The target is an ABM domain-containing protein from Bacteroidota.

Target sequence: MKNLKTDKIITLAELTIHPEFVEEVLPLANDTRKHILLEEGCESFSLLRKTDNPNVLVIFATYTSKQTYEWHLEQEYVKQFFAFLEGKLTEKPRMSYLGEL

Starting nanobody binder, numbered sequentially along its chain: DVQLVESGGGLVQAGGSLRLSCAASGFTFSKYTMYWGRQAPGKGREWVSDIGMKNGVAYYASSVKGRFTISRDNAKNTLYLQMNNLKPEDTALYYCVKGHMFQPPEEGVWGQGTQVTVSS

Predicted starting complex, target first:
Amino acid sequence: MKNLKTDKIITLAELTIHPEFVEEVLPLANDTRKHILLEEGCESFSLLRKTDNPNVLVIFATYTSKQTYEWHLEQEYVKQFFAFLEGKLTEKPRMSYLGEL
Amino acid sequence: DVQLVESGGGLVQAGGSLRLSCAASGFTFSKYTMYWGRQAPGKGREWVSDIGMKNGVAYYASSVKGRFTISRDNAKNTLYLQMNNLKPEDTALYYCVKGHMFQPPEEGVWGQGTQVTVSS
Repeated sequence: MKNLKTDKIITLAELTIHPEFVEEVLPLANDTRKHILLEEGCESFSLLRKTDNPNVLVIFATYTSKQTYEWHLEQEYVKQFFAFLEGKLTEKPRMSYLGEL
Repeated sequence: DVQLVESGGGLVQAGGSLRLSCAASGFTFSKYTMYWGRQAPGKGREWVSDIGMKNGVAYYASSVKGRFTISRDNAKNTLYLQMNNLKPEDTALYYCVKGHMFQPPEEGVWGQGTQVTVSS
């Protein structure tokens, strides 16, 4: 297989949520994940939390291309989730793009 | 297509103030995170501040916190940066950037910039 590793978009996001809001974020985060998993361009989407700090949600996801990732970011359910998070985080989300080895 | 037009730059003495504006068009402004970035001579691009879709939810780089205030007027499709107590190290080309919460600012759409020069 001539893998197009540079074509895939692999993301790691960390959301540090105020403790008073974490319980209300979880259901919407999971509902958003369900929509994302239906995207043709989404190869995987893991919604995780740190065991040593459960107020931190971790999103690890893979999209088939830059175009499918940009399409993903434009979806109303994604934008609604972003809007819902405003004011509920203790710090700016931490974002990394990753590459397969 | 997306257009971001920055204005309000200029020459100012240290300790002074400037207010930058960015007129946005070609997209539904209220549905995007907006950023200010800057690039000093001979340096890479630096994130300065961002503001979420609701006015008032904002983050700042440590170098500008307490001195700069980002704001937006969604009815006018305009992003602002109030810069107070300016220092020579704030000298840079300042850019308006359209982005998303889970998108690094360097991956957003950048305008052409407005020059801010702070003399000592």

Every structure and outcome here reflects how a prediction model sees the interface, and none is a laboratory measurement.

## Mutant 1: binder position 100

What happens with methionine in place of His100, in CDR3?

The mutant ranks far worse than the starting design. His100 rests against the target's Leu73 and Phe82 and hydrogen-bonds to its Glu74. Methionine suits the nonpolar neighbours but cannot donate that bond, which may explain the drop, although the mutant has no reliably modelled position.

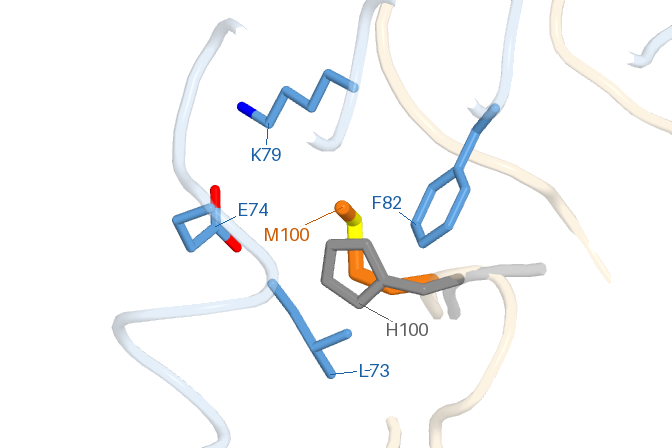
Methionine (orange) in place of His100 (gray), with target residues Leu73, Glu74, Lys79 and Phe82 in blue. These views use one predicted model apiece and draw its polar contacts as dashes; only those that persist from model to model count as bonds in the text.

## Mutant 2: binder positions 32 and 59

How does the binder fare with proline in place of Tyr32 and arginine in place of Tyr59?

It underperforms the start in silico. In CDR1, Tyr32 touches and hydrogen-bonds to target Glu74, while in CDR2, Tyr59 lies against target Glu91 and Lys92. Losing either ring could matter, but the new contacts are uncertain and the two effects cannot be separated.

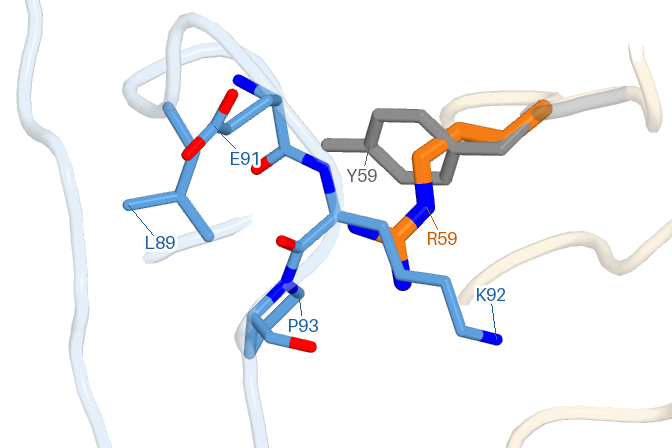
Arginine in place of Tyr59, overlaid on the earlier design's pose, with target Leu89, Glu91, Lys92 and Pro93.

## Mutant 3: binder position 32

What about histidine in place of Tyr32?

This substitution is predicted to be harmful relative to the start. Histidine is also a polar ring, but it is shorter and may not reach target Glu74 as the tyrosine hydroxyl does. The modelled complex is too uncertain to confirm this.

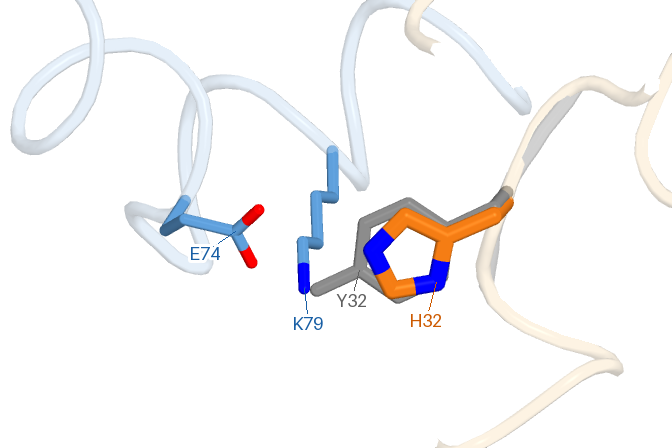
Histidine in place of Tyr32, with target Glu74 and Lys79.

## Mutant 4: binder position 54

What is the effect of tyrosine in place of Lys54, in CDR2?

The mutant ranks worse than the start, and its placement is unclear. Lys54 hydrogen-bonds to target Glu86 through its backbone, which tyrosine could also do, so that contact does not explain the result. Losing a positive charge near the glutamate may contribute.

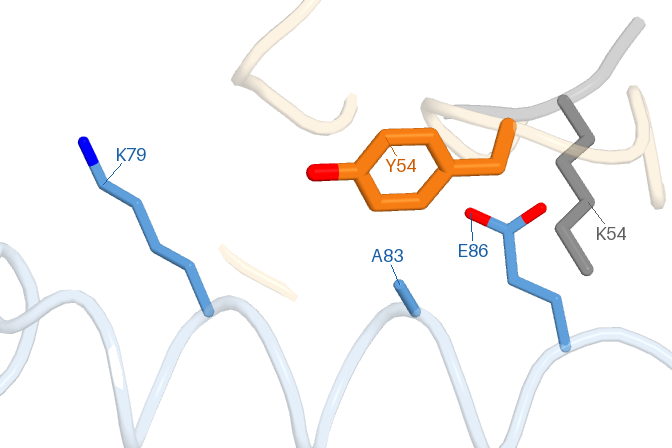
Tyrosine in place of Lys54, with target Lys79, Ala83 and Glu86.

## Mutant 5: binder positions 52 and 59

What follows from glutamate in place of Gly52 and leucine in place of Tyr59?

This CDR2 pair is predicted to be severely damaging to the starting design, and it yields no dependable structure. Gly52 only grazes target Glu86, so glutamate could bring crowding and repulsion there. Leucine removes the ring that meets target Glu91 and Lys92. Either substitution could be responsible.

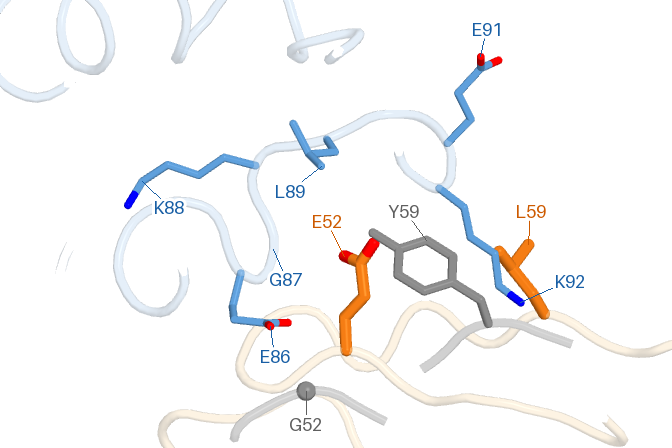
Leucine in place of Tyr59 and glutamate in place of Gly52, with target Glu86, Gly87, Lys88, Leu89, Glu91 and Lys92.

## Mutant 6: binder position 32

How does lysine in place of Tyr32 compare?

It ranks far worse than the start. Lysine could in principle pair with target Glu74, the tyrosine's partner, but no trustworthy arrangement emerges. A flexible chain may replace the ring's packing poorly, and nearby target Lys79 could repel its charge.

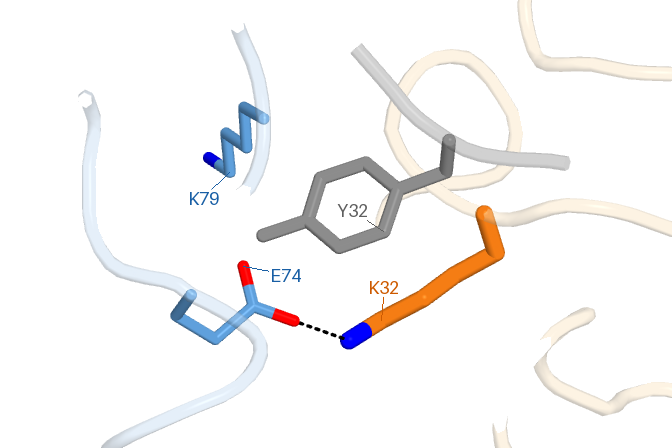
Lysine in place of Tyr32, with target Glu74 and Lys79.

## Mutant 7: binder position 55

What does glycine in place of Asn55 do to CDR2?

It is predicted to be advantageous, and this mutant becomes the best design so far. Asn55 has no consistent target contact, whereas the backbones of Gly55 and its neighbour Gly56 both hydrogen-bond to target Glu86. Glycine's flexibility probably lets the loop curl around the carboxylate. In CDR3, Phe102 also gains contact with target Ala13.

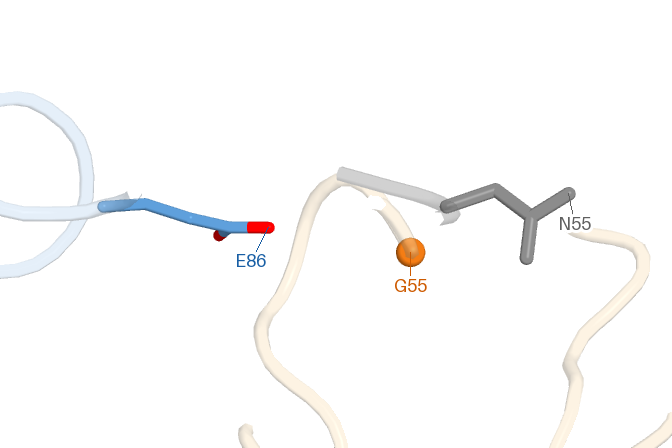
Glycine in place of Asn55, with target Glu86.

## Mutant 8: binder positions 50 and 107

What happens with lysine in place of Asp50 and arginine in place of Glu107?

The mutant ranks far worse than the best design so far. In that design, framework Asp50 forms a salt bridge with target Lys92, and Glu107 in CDR3 forms one with target Lys66. The new contacts are unresolved, but each charge reversal plausibly turns an attraction into repulsion.

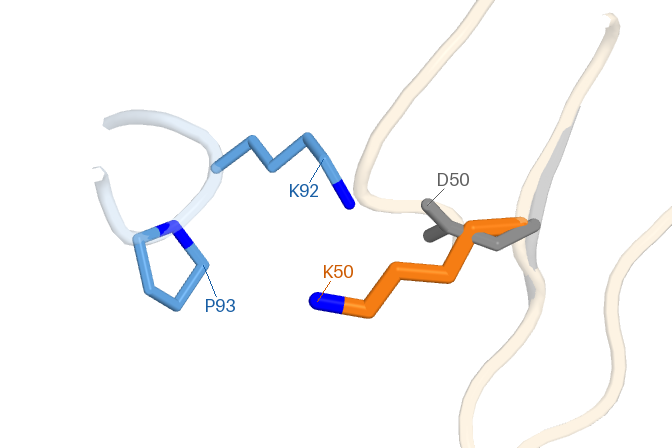
Lysine in place of Asp50, overlaid on the earlier design's pose, with target Lys92 and Pro93.

## Mutant 9: binder position 103

What is the effect of aspartate in place of Gln103, in CDR3?

It is predicted to be very harmful. Gln103 leans on target Leu73, and a shorter, charged side chain probably suits that nonpolar surface less well. Where the aspartate would sit remains uncertain.

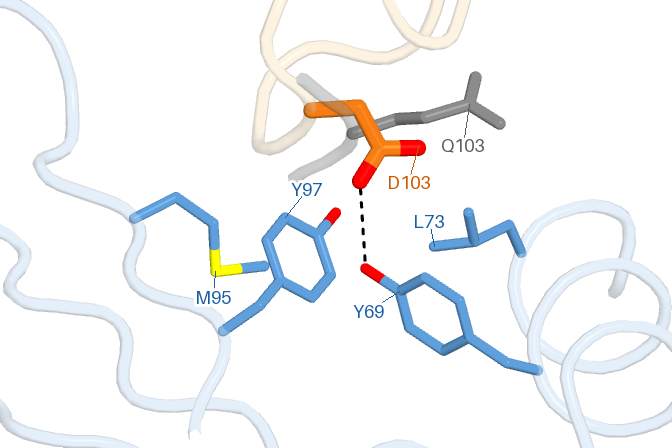
Aspartate in place of Gln103, with target Tyr69, Leu73, Met95 and Tyr97.

## Mutant 10: binder positions 53 and 54

How does CDR2 respond to proline in place of Met53 and histidine in place of Lys54?

The mutant greatly underperforms in silico and cannot be placed with confidence. Met53 covers target Lys79, Phe82 and Ala83, Lys54 hydrogen-bonds to the backbone of that alanine, and both bond to target Glu86 through their own backbones. Proline lacks an amide hydrogen and may disrupt this arrangement, though histidine could share the blame.

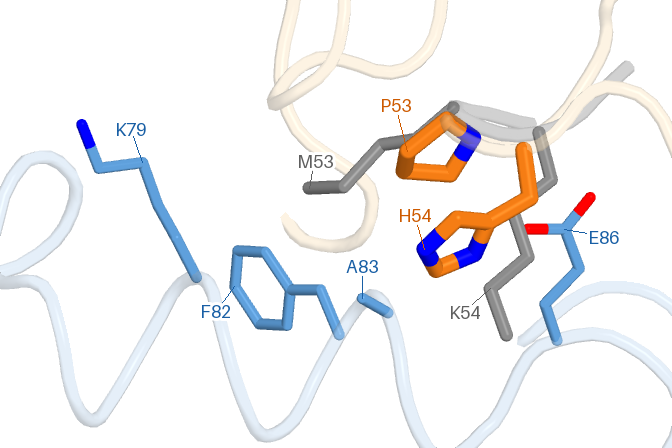
Histidine in place of Lys54 and proline in place of Met53, with target Lys79, Phe82, Ala83 and Glu86.

## Mutant 11: binder position 32

What about asparagine in place of Tyr32?

It ranks worse than the best design so far, where Tyr32 packs against and hydrogen-bonds to both Glu74 and Lys79 of the target. Asparagine scarcely reaches either, and a new salt bridge from binder Lys98 to target Glu74 does not make up the difference. Tyrosine's length and ring seem to matter here.

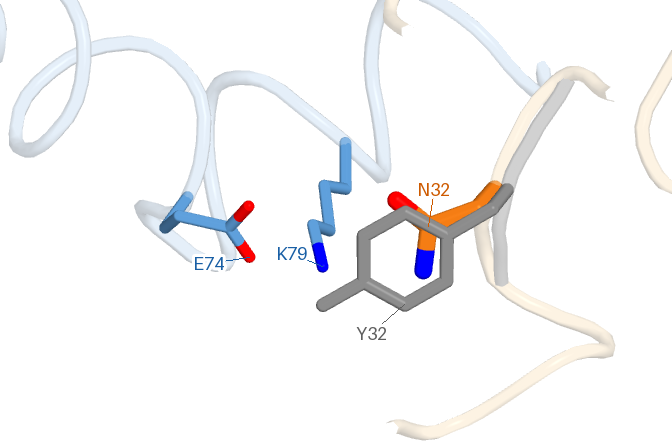
Asparagine in place of Tyr32, with target Glu74 and Lys79.

## Mutant 12: binder positions 31 and 56

What follows from aspartate in place of Lys31 and asparagine in place of Gly56?

The pair is predicted to be helpful, and both join Gly55 in the best design so far. In CDR1, position 31 trades a salt bridge with target Glu76 for packing and a salt bridge with target Lys79. Asn56 keeps the backbone bond to target Glu86. The new charge pairing may explain the gain, but neither substitution is tested alone.

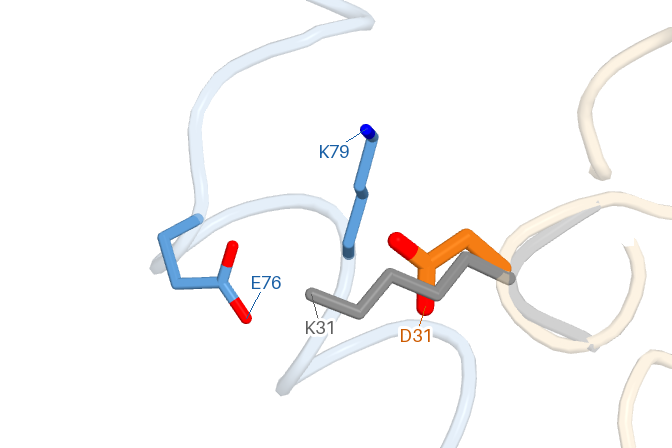
Aspartate in place of Lys31, with target Glu76 and Lys79.

## Mutant 13: binder position 55

What does asparagine in place of Gly55 do in this setting?

Restoring the starting residue is predicted to be highly damaging. Position 55 loses steady contact with the target, and neighbouring Asn56 also loses its backbone bond to target Glu86, although binder Met53 now packs against that glutamate. This supports the idea that glycine permits the loop shape these bonds need.

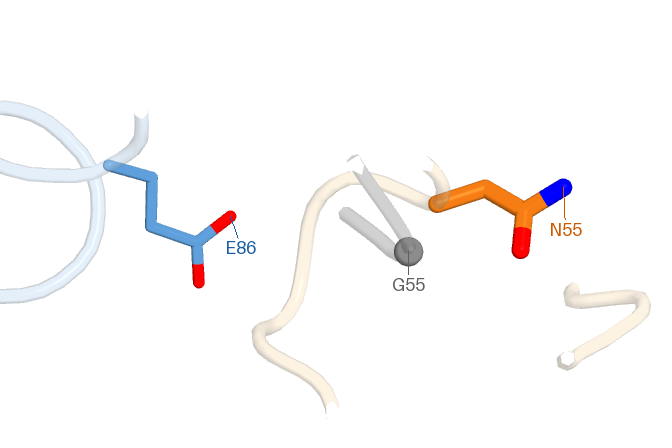
Asparagine in place of Gly55, with target Glu86.

## Mutant 14: binder position 107

How does tyrosine in place of Glu107 fare?

It is predicted to be tolerated, ranking about the same, and is not carried forward. Tyrosine still meets target Tyr97, giving up the salt bridge to target Lys66 but also removing a like charge near target Glu70. These effects may roughly cancel, though packing shifts elsewhere in CDR3 too.

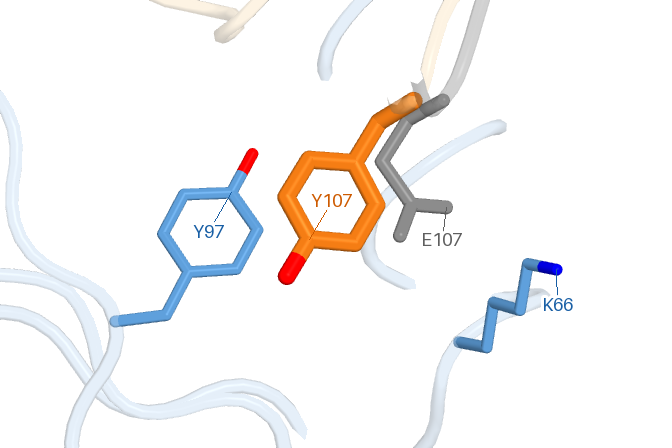
Tyrosine in place of Glu107, with target Lys66 and Tyr97.

## Mutant 15: binder position 107

What happens with aspartate in place of Glu107?

The mutant outperforms the best design so far in silico and replaces it. The shorter acid keeps the salt bridge to target Lys66, packs against that lysine and hydrogen-bonds to target Tyr97. It no longer lies close to target Glu70, so it seems to retain attraction with less repulsion. Elsewhere, binder Phe102 gains contact with target Ile59 and Met95, while binder Asp31 approaches the like-charged target Glu76.

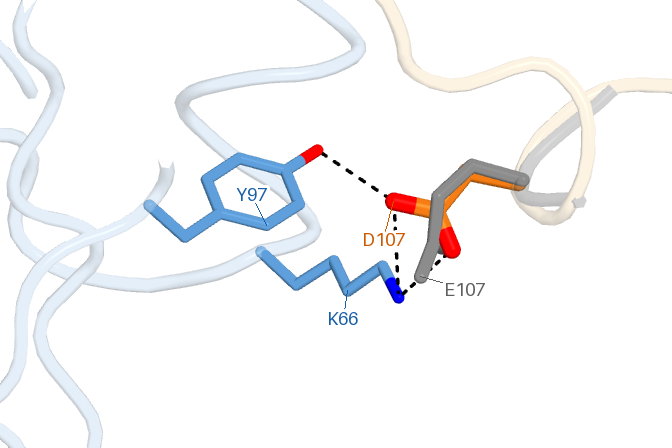
Aspartate in place of Glu107, with target Lys66 and Tyr97.

## Mutant 16: binder positions 59 and 101

What is the effect of glutamate in place of Tyr59 and tyrosine in place of Met101?

The mutant ranks far worse, and neither substitution is kept. Glu59 gains a salt bridge to target Lys92 but loses the tyrosine's contacts with target Glu91 and Pro93. In CDR3, Tyr101 still touches target Phe82 and Pro93 but exchanges Leu85 for Leu89. Binder Tyr32, Trp47 and Met53 also lose some packing, suggesting a wider disturbance that either substitution could cause.

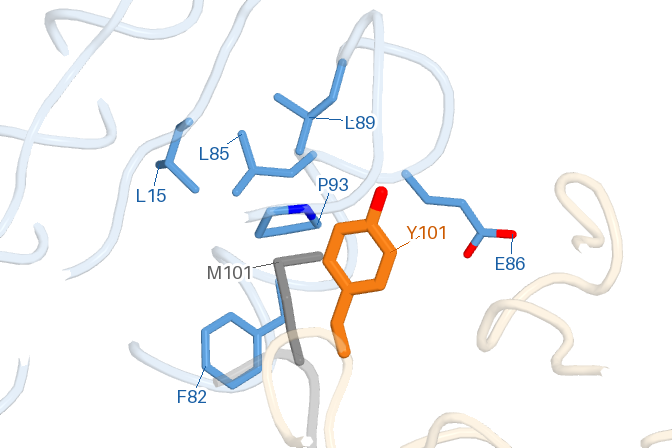
Tyrosine in place of Met101, with target Leu15, Phe82, Leu85, Glu86, Leu89 and Pro93.

## The overall picture

Which design ranks highest?

Mutant 15, carrying Asp31, Gly55, Asn56 and Asp107, comes first and ranks far better than the start, with a confidently predicted interface.

Its sequence: DVQLVESGGGLVQAGGSLRLSCAASGFTFSDYTMYWGRQAPGKGREWVSDIGMKGNVAYYASSVKGRFTISRDNAKNTLYLQMNNLKPEDTALYYCVKGHMFQPPEDGVWGQGTQVTVSS

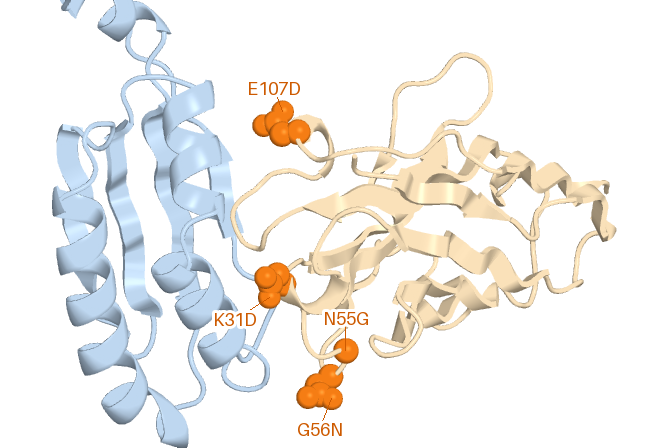
The final complex, with the target pale blue, the binder pale orange and side chains that differ from the start as orange spheres.

What does this target want from a binder?

The predictions favor a CDR2 loop that offers its backbone, from positions 53 to 57, to target Glu86, with glycine at 55. They also favor acids facing the target's lysines: a short aspartate at 107 for Lys66 and, on the weaker evidence of paired substitutions, Asp31 for Lys79 and Asp50 for Lys92.

Around target Leu73 and Glu74, the preferred binder side chains combine packing with polarity: Tyr32, His100 and the uncharged Gln103. Binder Met53, Tyr59, Met101 and Phe102 supply broad nonpolar contact around target Phe82 and Pro93, although none is tested alone and Phe102 is never varied.

The predictions argue against replacing the binder's Tyr32, losing the hydrogen bond at 100, putting a ring at 54 or an acid at 103, restricting the CDR2 backbone, and setting positive charges opposite the target's lysines.